# An antibody Fv against a glucose-specific EIIA component

The target was the glucose-specific EIIA component of the Psittacicella phosphotransferase system, possibly a single domain of it. The site combined short helices, nearby strands and the loops around them.

Target sequence: MGLLKAIFDFFNKPNETTVTVYAPLSGEVLAIEDVSDIVFSDLILGDGIAIKPDLEQKYVVSPVDGTVVQLYQTQHAVMLSTPPGLNIFIHVGFNTFTLRGQCFNSLVALDQKVKLTEALLEVDFNLIAAKNLETVTPIVVSNLNDKFEIVEKLSAGARVEAGITPIYKIKFKR

The binder was an antibody Fv, numbered here sequentially along each of its heavy and light chains.

Starting sequences: VH: DVQLQESGPSLVKPSQTLSLTCSVTGDSITGKSWSWIRKFPGNRLEYMGYVDKKGSSNYNPSLKSRISITRDTSKNQYYLDLNSVTTEDTATYYCANLGHNYWGQGTLVTVSA VL: DIVLTQSPATLSVTPGNSVSLSCRASQSYLGFAHWYQQKSHESPRLLIKATSTLMSGIPSRFSGSGSGTDFTLSINSVETEDFGMYFCQQYNDYLLTFGGGTKLEIK

The predicted pose of the binder on its target:
Amino acid sequence: MGLLKAIFDFFNKPNETTVTVYAPLSGEVLAIEDVSDIVFSDLILGDGIAIKPDLEQKYVVSPVDGTVVQLYQTQHAVMLSTPPGLNIFIHVGFNTFTLRGQCFNSLVALDQKVKLTEALLEVDFNLIAAKNLETVTPIVVSNLNDKFEIVEKLSAGARVEAGITPIYKIKFKR
Amino acid sequence: DVQLQESGPSLVKPSQTLSLTCSVTGDSITGKSWSWIRKFPGNRLEYMGYVDKKGSSNYNPSLKSRISITRDTSKNQYYLDLNSVTTEDTATYYCANLGHNYWGQGTLVTVSA
Amino acid sequence: DIVLTQSPATLSVTPGNSVSLSCRASQSYLGFAHWYQQKSHESPRLLIKATSTLMSGIPSRFSGSGSGTDFTLSINSVETEDFGMYFCQQYNDYLLTFGGGTKLEIK
Repeated sequence: MGLLKAIFDFFNKPNETTVTVYAPLSGEVLAIEDVSDIVFSDLILGDGIAIKPDLEQKYVVSPVDGTVVQLYQTQHAVMLSTPPGLNIFIHVGFNTFTLRGQCFNSLVALDQKVKLTEALLEVDFNLIAAKNLETVTPIVVSNLNDKFEIVEKLSAGARVEAGITPIYKIKFKR
Repeated sequence: DVQLQESGPSLVKPSQTLSLTCSVTGDSITGKSWSWIRKFPGNRLEYMGYVDKKGSSNYNPSLKSRISITRDTSKNQYYLDLNSVTTEDTATYYCANLGHNYWGQGTLVTVSA
Repeated sequence: DIVLTQSPATLSVTPGNSVSLSCRASQSYLGFAHWYQQKSHESPRLLIKATSTLMSGIPSRFSGSGSGTDFTLSINSVETEDFGMYFCQQYNDYLLTFGGGTKLEIK
């Protein structure tokens, strides 16, 4: 191994690749394992956290810079892809598919590029609660594999502000 | 390592209750959800229901009038009771946790007079 | 209610050839599909999580794709150990639903 190669490698190392995921809603953090829906609490759809939203807000905002890769006719969820190809899935409430689109309005289109804090969904949280449905909103990485890990998750009970508070980071494993 | 083992009768008469036990070793059943799935002779799988980490149960609507899933955390076991069985309930029954990909070996239960 | 239709019901293949298995949902709910393999006298084995995420220890000849209501499991260069049943699985609300299965058998 030559000294010149070592010097070259040091100056040409790839930048660290860590994705910071921000709160898409203001509210209180819950551990994803503690939510009432088995599909989320058993990590079937991925790992992350959930937020119990403050009910007076109107918007779910983008937690990352990314691209909309999945939307729903019932408008209660959205999936974003963020470099280097991680999928962030946001699902408003539980059993909210049964509302058949009531309480929801998607503000973005499939394949649309979005910036951190850009509004994704318009939501009537008070009406969801009035229909006796939970408003707890999972935010999970749906395509986590052996190359990635979630780090720096906020603890249950922490307060978060939409578009401002980091909720977890995704780090590449070596 | 975590292991799940189904136990119970292999033969049950029509109109009786089918009762199965899942014994879990290598981990506590507390803090996780635990499911029952069955496979019919035609190779169709049916999700039957689960007991959640709080001990509350949720059932496939097609079975809701006849099914009970319960647990005993002191024995590290959970249970399936299926009432009023018919020959159409003949199947291999699995206990599972789908999120962690834990499955039992399965137990064949035949419902026959 | 969401019904999952898998096709074909039976697929006969010579080892070394590639195949694709189809899963179609009667409506789009969350737009994810999980894929399970079940060999004779064995428990189901999760191959692919959330449409395209290959599980640890599963050979790279398996891949998944799809969105909305249409999902595909692909097996490149089928090996003799791959024969058995394949199930897709989805959920709507709390209910987890399996497809009817595809039997992969030797030609």

All complexes were modelled, so both the structures and the binding outcomes are predictions rather than measurements. Each candidate was built on and compared with the parent sequence, meaning the best design up to that point.

## The target's helix and the loop around S142

Following heavy L98A, in CDR-H3, the complex was predicted to be more stable. The leucine had made no consistent contact, whereas the alanine rested against target I38 and D42. Heavy S33 also gained a backbone hydrogen bond with target D42, and heavy K53 formed a salt bridge to D42 and a hydrogen bond to the backbone of target S41. The smaller side chain may have let the heavy chain settle closer to this helix. The candidate became the parent sequence.

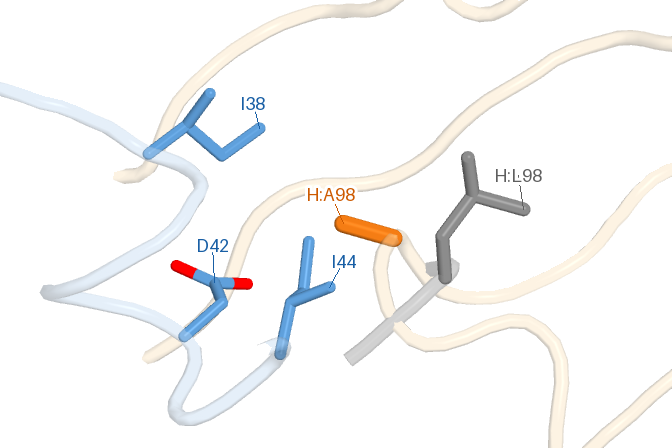
Heavy L98A beside target I38, D42 and I44, with the old side chain in gray, the new one in orange and target residues in blue. Dashes in these pictures mark polar contacts in a single prediction; the description keeps to bonds found in a majority of the models.

For predicted binding, light T53Y in CDR-L2 was detrimental. The threonine had hydrogen-bonded to the backbone of target S142 and lain against N143 and N145. The tyrosine bonded to the backbone of target L144 instead, and touched L144 and N145. Its long ring perhaps reached past the part of the loop that suited a compact residue. The threonine stayed.

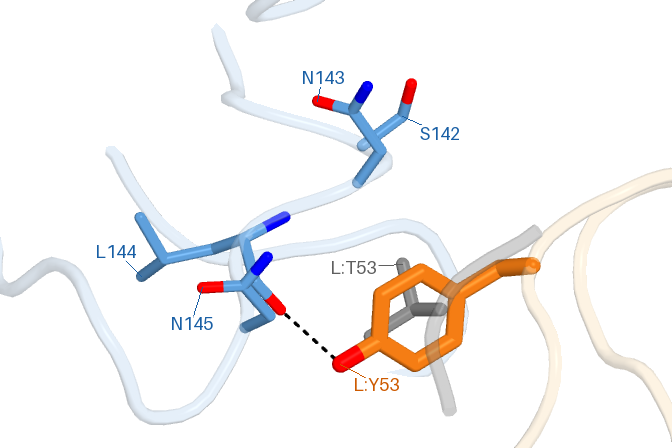
Light T53Y with target S142, N143, L144 and N145.

The light Y91N candidate, changed in CDR-L3, was judged equivalent to the parent sequence in computed binding. Tyrosine and asparagine both lay against target V39, suggesting that this contact did not require an aromatic ring. Like every neutral change, it was not carried forward.

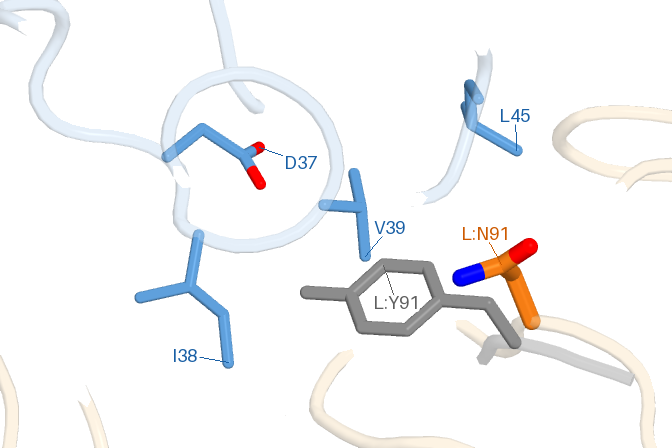
Light Y91N with target D37, I38, V39 and L45.

With heavy S33D, in CDR-H1, the modelled grip on the target neither tightened nor loosened. The serine had touched target I38 and hydrogen-bonded to D42. The aspartate touched both but put a negative charge beside D42, and heavy K53 lost its salt bridge and its bonds to the backbone of target E33 and S41. Meanwhile, light K49 bonded to the backbone of target L43 and light A50 met target L45. These gains may have offset the losses.

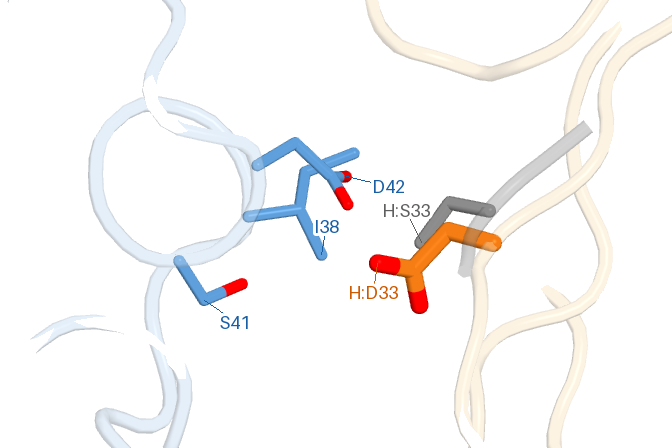
Heavy S33D with target I38, S41 and D42.

Predicted binding dropped with heavy Y50R, in CDR-H2, and the change was discarded. Both side chains touched target I38, but a flexible, charged arginine was probably a poorer partner for isoleucine than a flat ring. Heavy K53 gained a salt bridge to target D34 while losing its bond to S41, and heavy S33 lost its I38 contact and its backbone bond with D42.

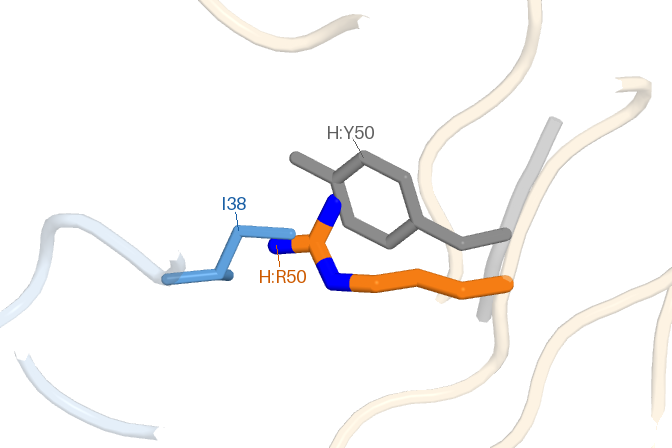
Heavy Y50R with target I38.

Light S52G, in CDR-L2, likely made the binder neither tighter nor looser in the prediction. The serine had only grazed target N143, and the glycine made no lasting contact, so there was apparently little to lose.

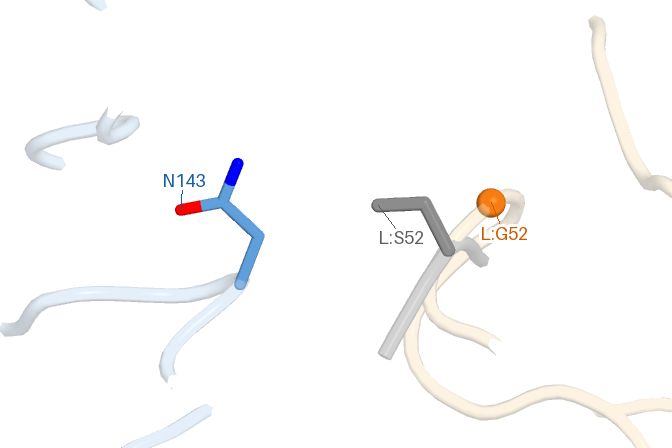
Light S52G with target N143.

## CDR-L1 and the surface around target L45

Following light G31K/Y91R, the complex was predicted to be far less stable. Light G31 had sat just within reach of target Q70 and Y72, and the lysine pressed against Y72. At light 91, the tyrosine's contact with target V39 gave way to an arginine contact with I44. The binder shifted, and light L30 lost its backbone hydrogen bond with target Y72. Long, positive side chains may have been hard to accommodate on this largely nonpolar surface, but neither change could be blamed individually. Both were dropped.

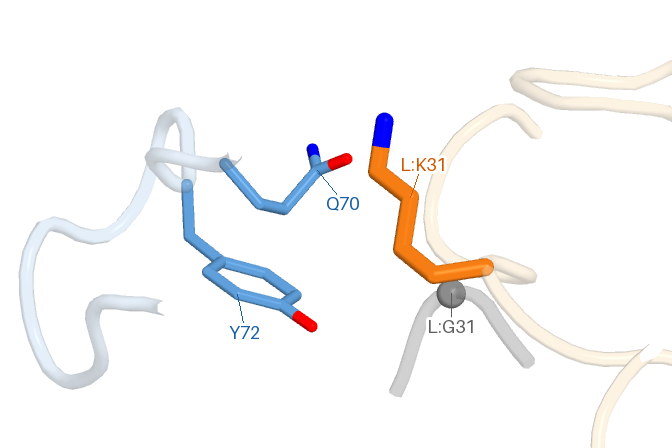
Light G31K with target Q70 and Y72.

As far as computed binding went, heavy S33G/light F32I was strongly detrimental, and the pair was rejected. Heavy S33 had engaged target I38 and D42, while light F32 had lain against target L45, M79, F89 and S142. The candidate could not be placed reliably on the target, so its new contacts were unknown. It lacked both a hydroxyl and an aromatic ring, and this comparison could not separate their effects.

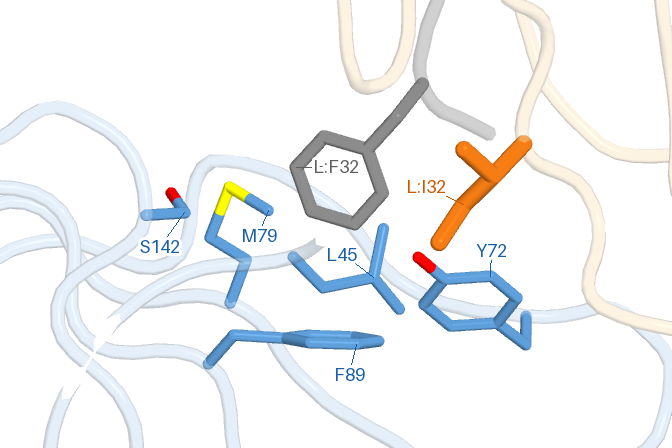
Light F32I with target L45, Y72, M79, F89 and S142.

Set against the parent sequence, light L30Y was judged better in predicted binding. The leucine had touched target V39 and L45 and made a backbone hydrogen bond with Y72. The tyrosine kept all of this, reached target F40 and H91, and hydrogen-bonded to D37. A ring with a polar tip plausibly suited a hydrophobic patch with an acidic edge. Although heavy A98 lost contact with target I38 and D42, and light T53 with N143, this candidate became the parent sequence.

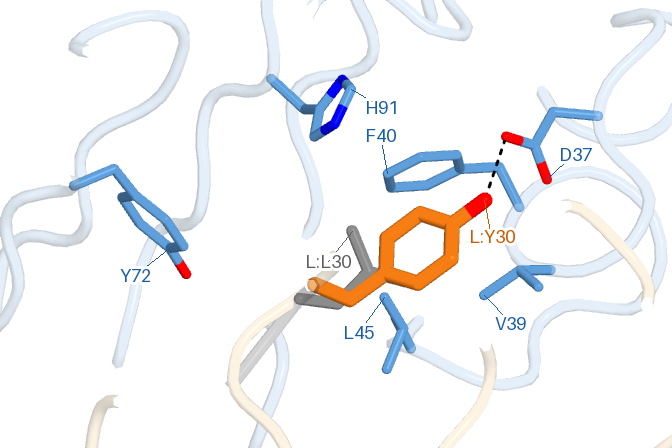
Light L30Y with target D37, V39, F40, L45, Y72 and H91.

With light F32I alone, the modelled grip loosened greatly. The phenylalanine had spanned target L45, M79, F89 and S142, whereas the isoleucine reached only L45. Light T53 regained target N143, evidently without making up the loss. Isoleucine is hydrophobic too, so the ring's breadth and reach were probably what mattered. This change might have sufficed to explain the earlier result with heavy S33G, though the parent sequence had differed. The phenylalanine stayed.

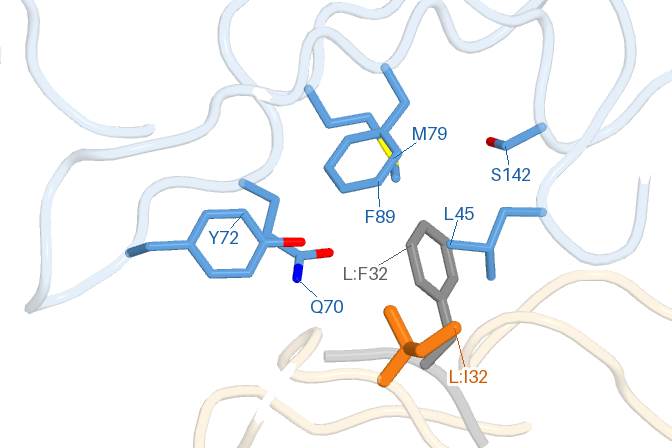
Light F32I with target L45, Q70, Y72, M79, F89 and S142.

## The light-chain loops around target F97, N143 and I44

Given light Y29E, in CDR-L1, predicted binding stayed level. The tyrosine had hydrogen-bonded to target N95 and rested on F97. The glutamate still touched F97 and made a backbone hydrogen bond with target H76, so one polar contact may simply have replaced another.

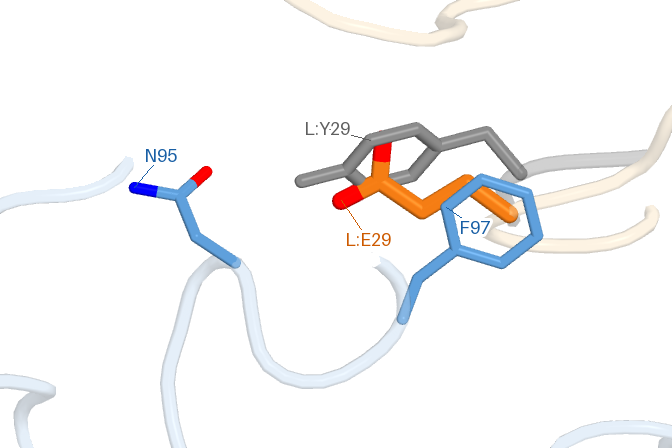
Light Y29E with target N95 and F97.

Light T53V/L96F likely made the binder tighter, by prediction, and both changes entered the parent sequence. Light T53 had by then only brushed target S142, N143 and L144, while the similarly sized valine settled against N143. In CDR-L3, light L96 had lacked a consistent partner, but the phenylalanine reached target I38 and I44, plausibly covering more nonpolar surface.

Elsewhere, heavy A98 regained target D42, and light Y29 lay against N95 and T98. Heavy K53 lost its salt bridge, light F32 lost target M79, and light Y91 lost target I44. Neither change was tested alone, so the credit belonged to the pair.

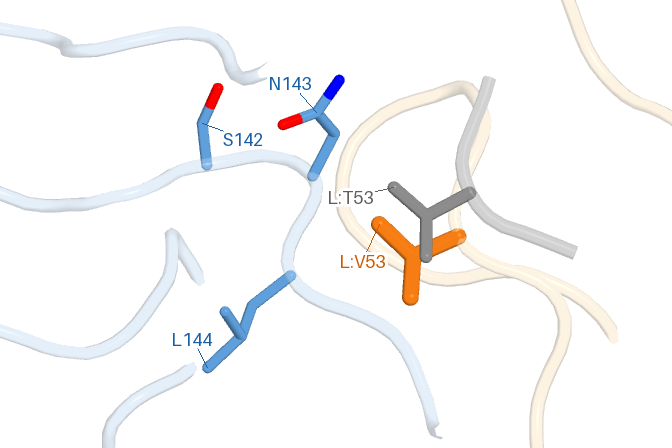
Light T53V with target S142, N143 and L144.

Following light Y29E/Y30L, the complex was predicted to be about equally stable. The glutamate kept target F97, gave up N95 and T98, and made a backbone bond with H76, while lying near the like-charged D37. The restored leucine kept target V39, L45 and the Y72 bond but lost D37, F40 and H91. Light F32 regained target M79, while light Q27 lost its hydrogen bond to R100 and light F96 lost I38. These contacts did not explain the tie, given the earlier gain from L30Y; the tyrosine's advantage may have depended on its neighbours.

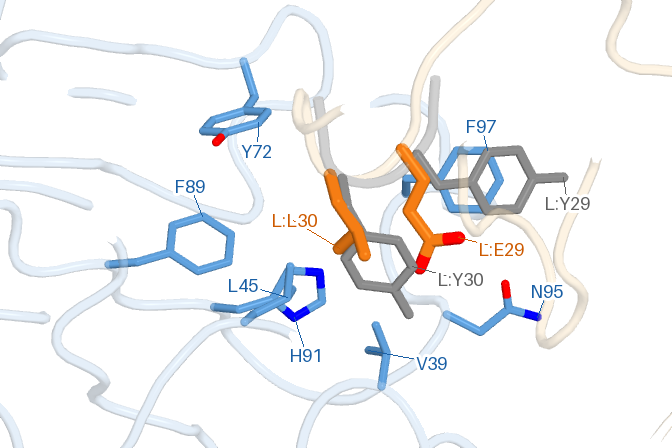
Light Y29E/Y30L with target V39, L45, Y72, F89, H91, N95 and F97.

In terms of computed binding, light Y29W was neutral. Like the tyrosine, the tryptophan lay against target N95, F97 and T98, and it added a backbone hydrogen bond with H76. Light F32 regained target M79, but light Q27 and D93 lost their hydrogen bonds to target R100 and N95, respectively. Together with the glutamate results, this suggested a tolerant position.

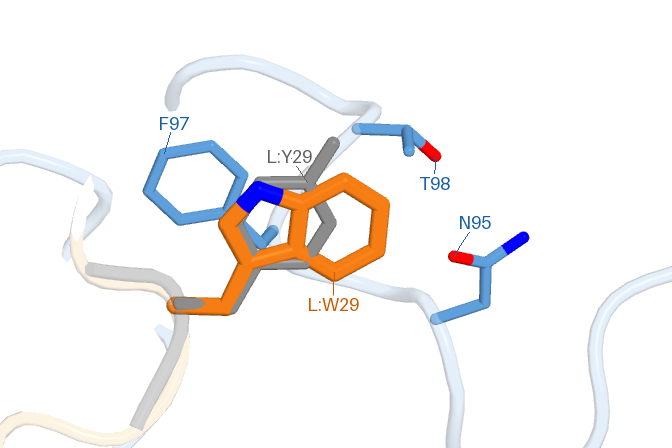
Light Y29W with target N95, F97 and T98.

## The whole interface

The best design carried heavy L98A and light L30Y/T53V/L96F. Its predicted binding was far better than that of the starting design, and its interface was modelled with confidence.

Final sequences: VH: DVQLQESGPSLVKPSQTLSLTCSVTGDSITGKSWSWIRKFPGNRLEYMGYVDKKGSSNYNPSLKSRISITRDTSKNQYYLDLNSVTTEDTATYYCANAGHNYWGQGTLVTVSA VL: DIVLTQSPATLSVTPGNSVSLSCRASQSYYGFAHWYQQKSHESPRLLIKATSVLMSGIPSRFSGSGSGTDFTLSINSVETEDFGMYFCQQYNDYLFTFGGGTKLEIK

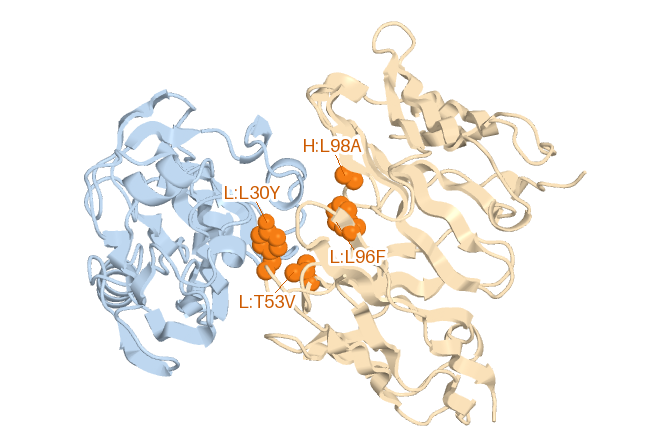
The whole final complex, with the target in pale blue, the binder in pale orange and side chains that differ from the start as orange spheres.

The predictions favored aromatic cover for the target's hydrophobic surface. The clearest cases were light F32 against target L45 and F89, and heavy Y50 against target I38. Tyrosine at light 30, reaching target F40, H91 and D37, helped in one setting but was dispensable in another. Phenylalanine at light 96, over target I38 and I44, was favored together with a compact valine at light 53 beside N143. Next to target D42, a small alanine at heavy 98 was preferred to leucine.

Light 29 tolerated glutamate or tryptophan, light 52 glycine, light 91 asparagine and heavy 33 aspartate, all without gain. The predictions argued against isoleucine at light 32, arginine at heavy 50, a bulky tyrosine at light 53, and the pairing of lysine at light 31 with arginine at light 91.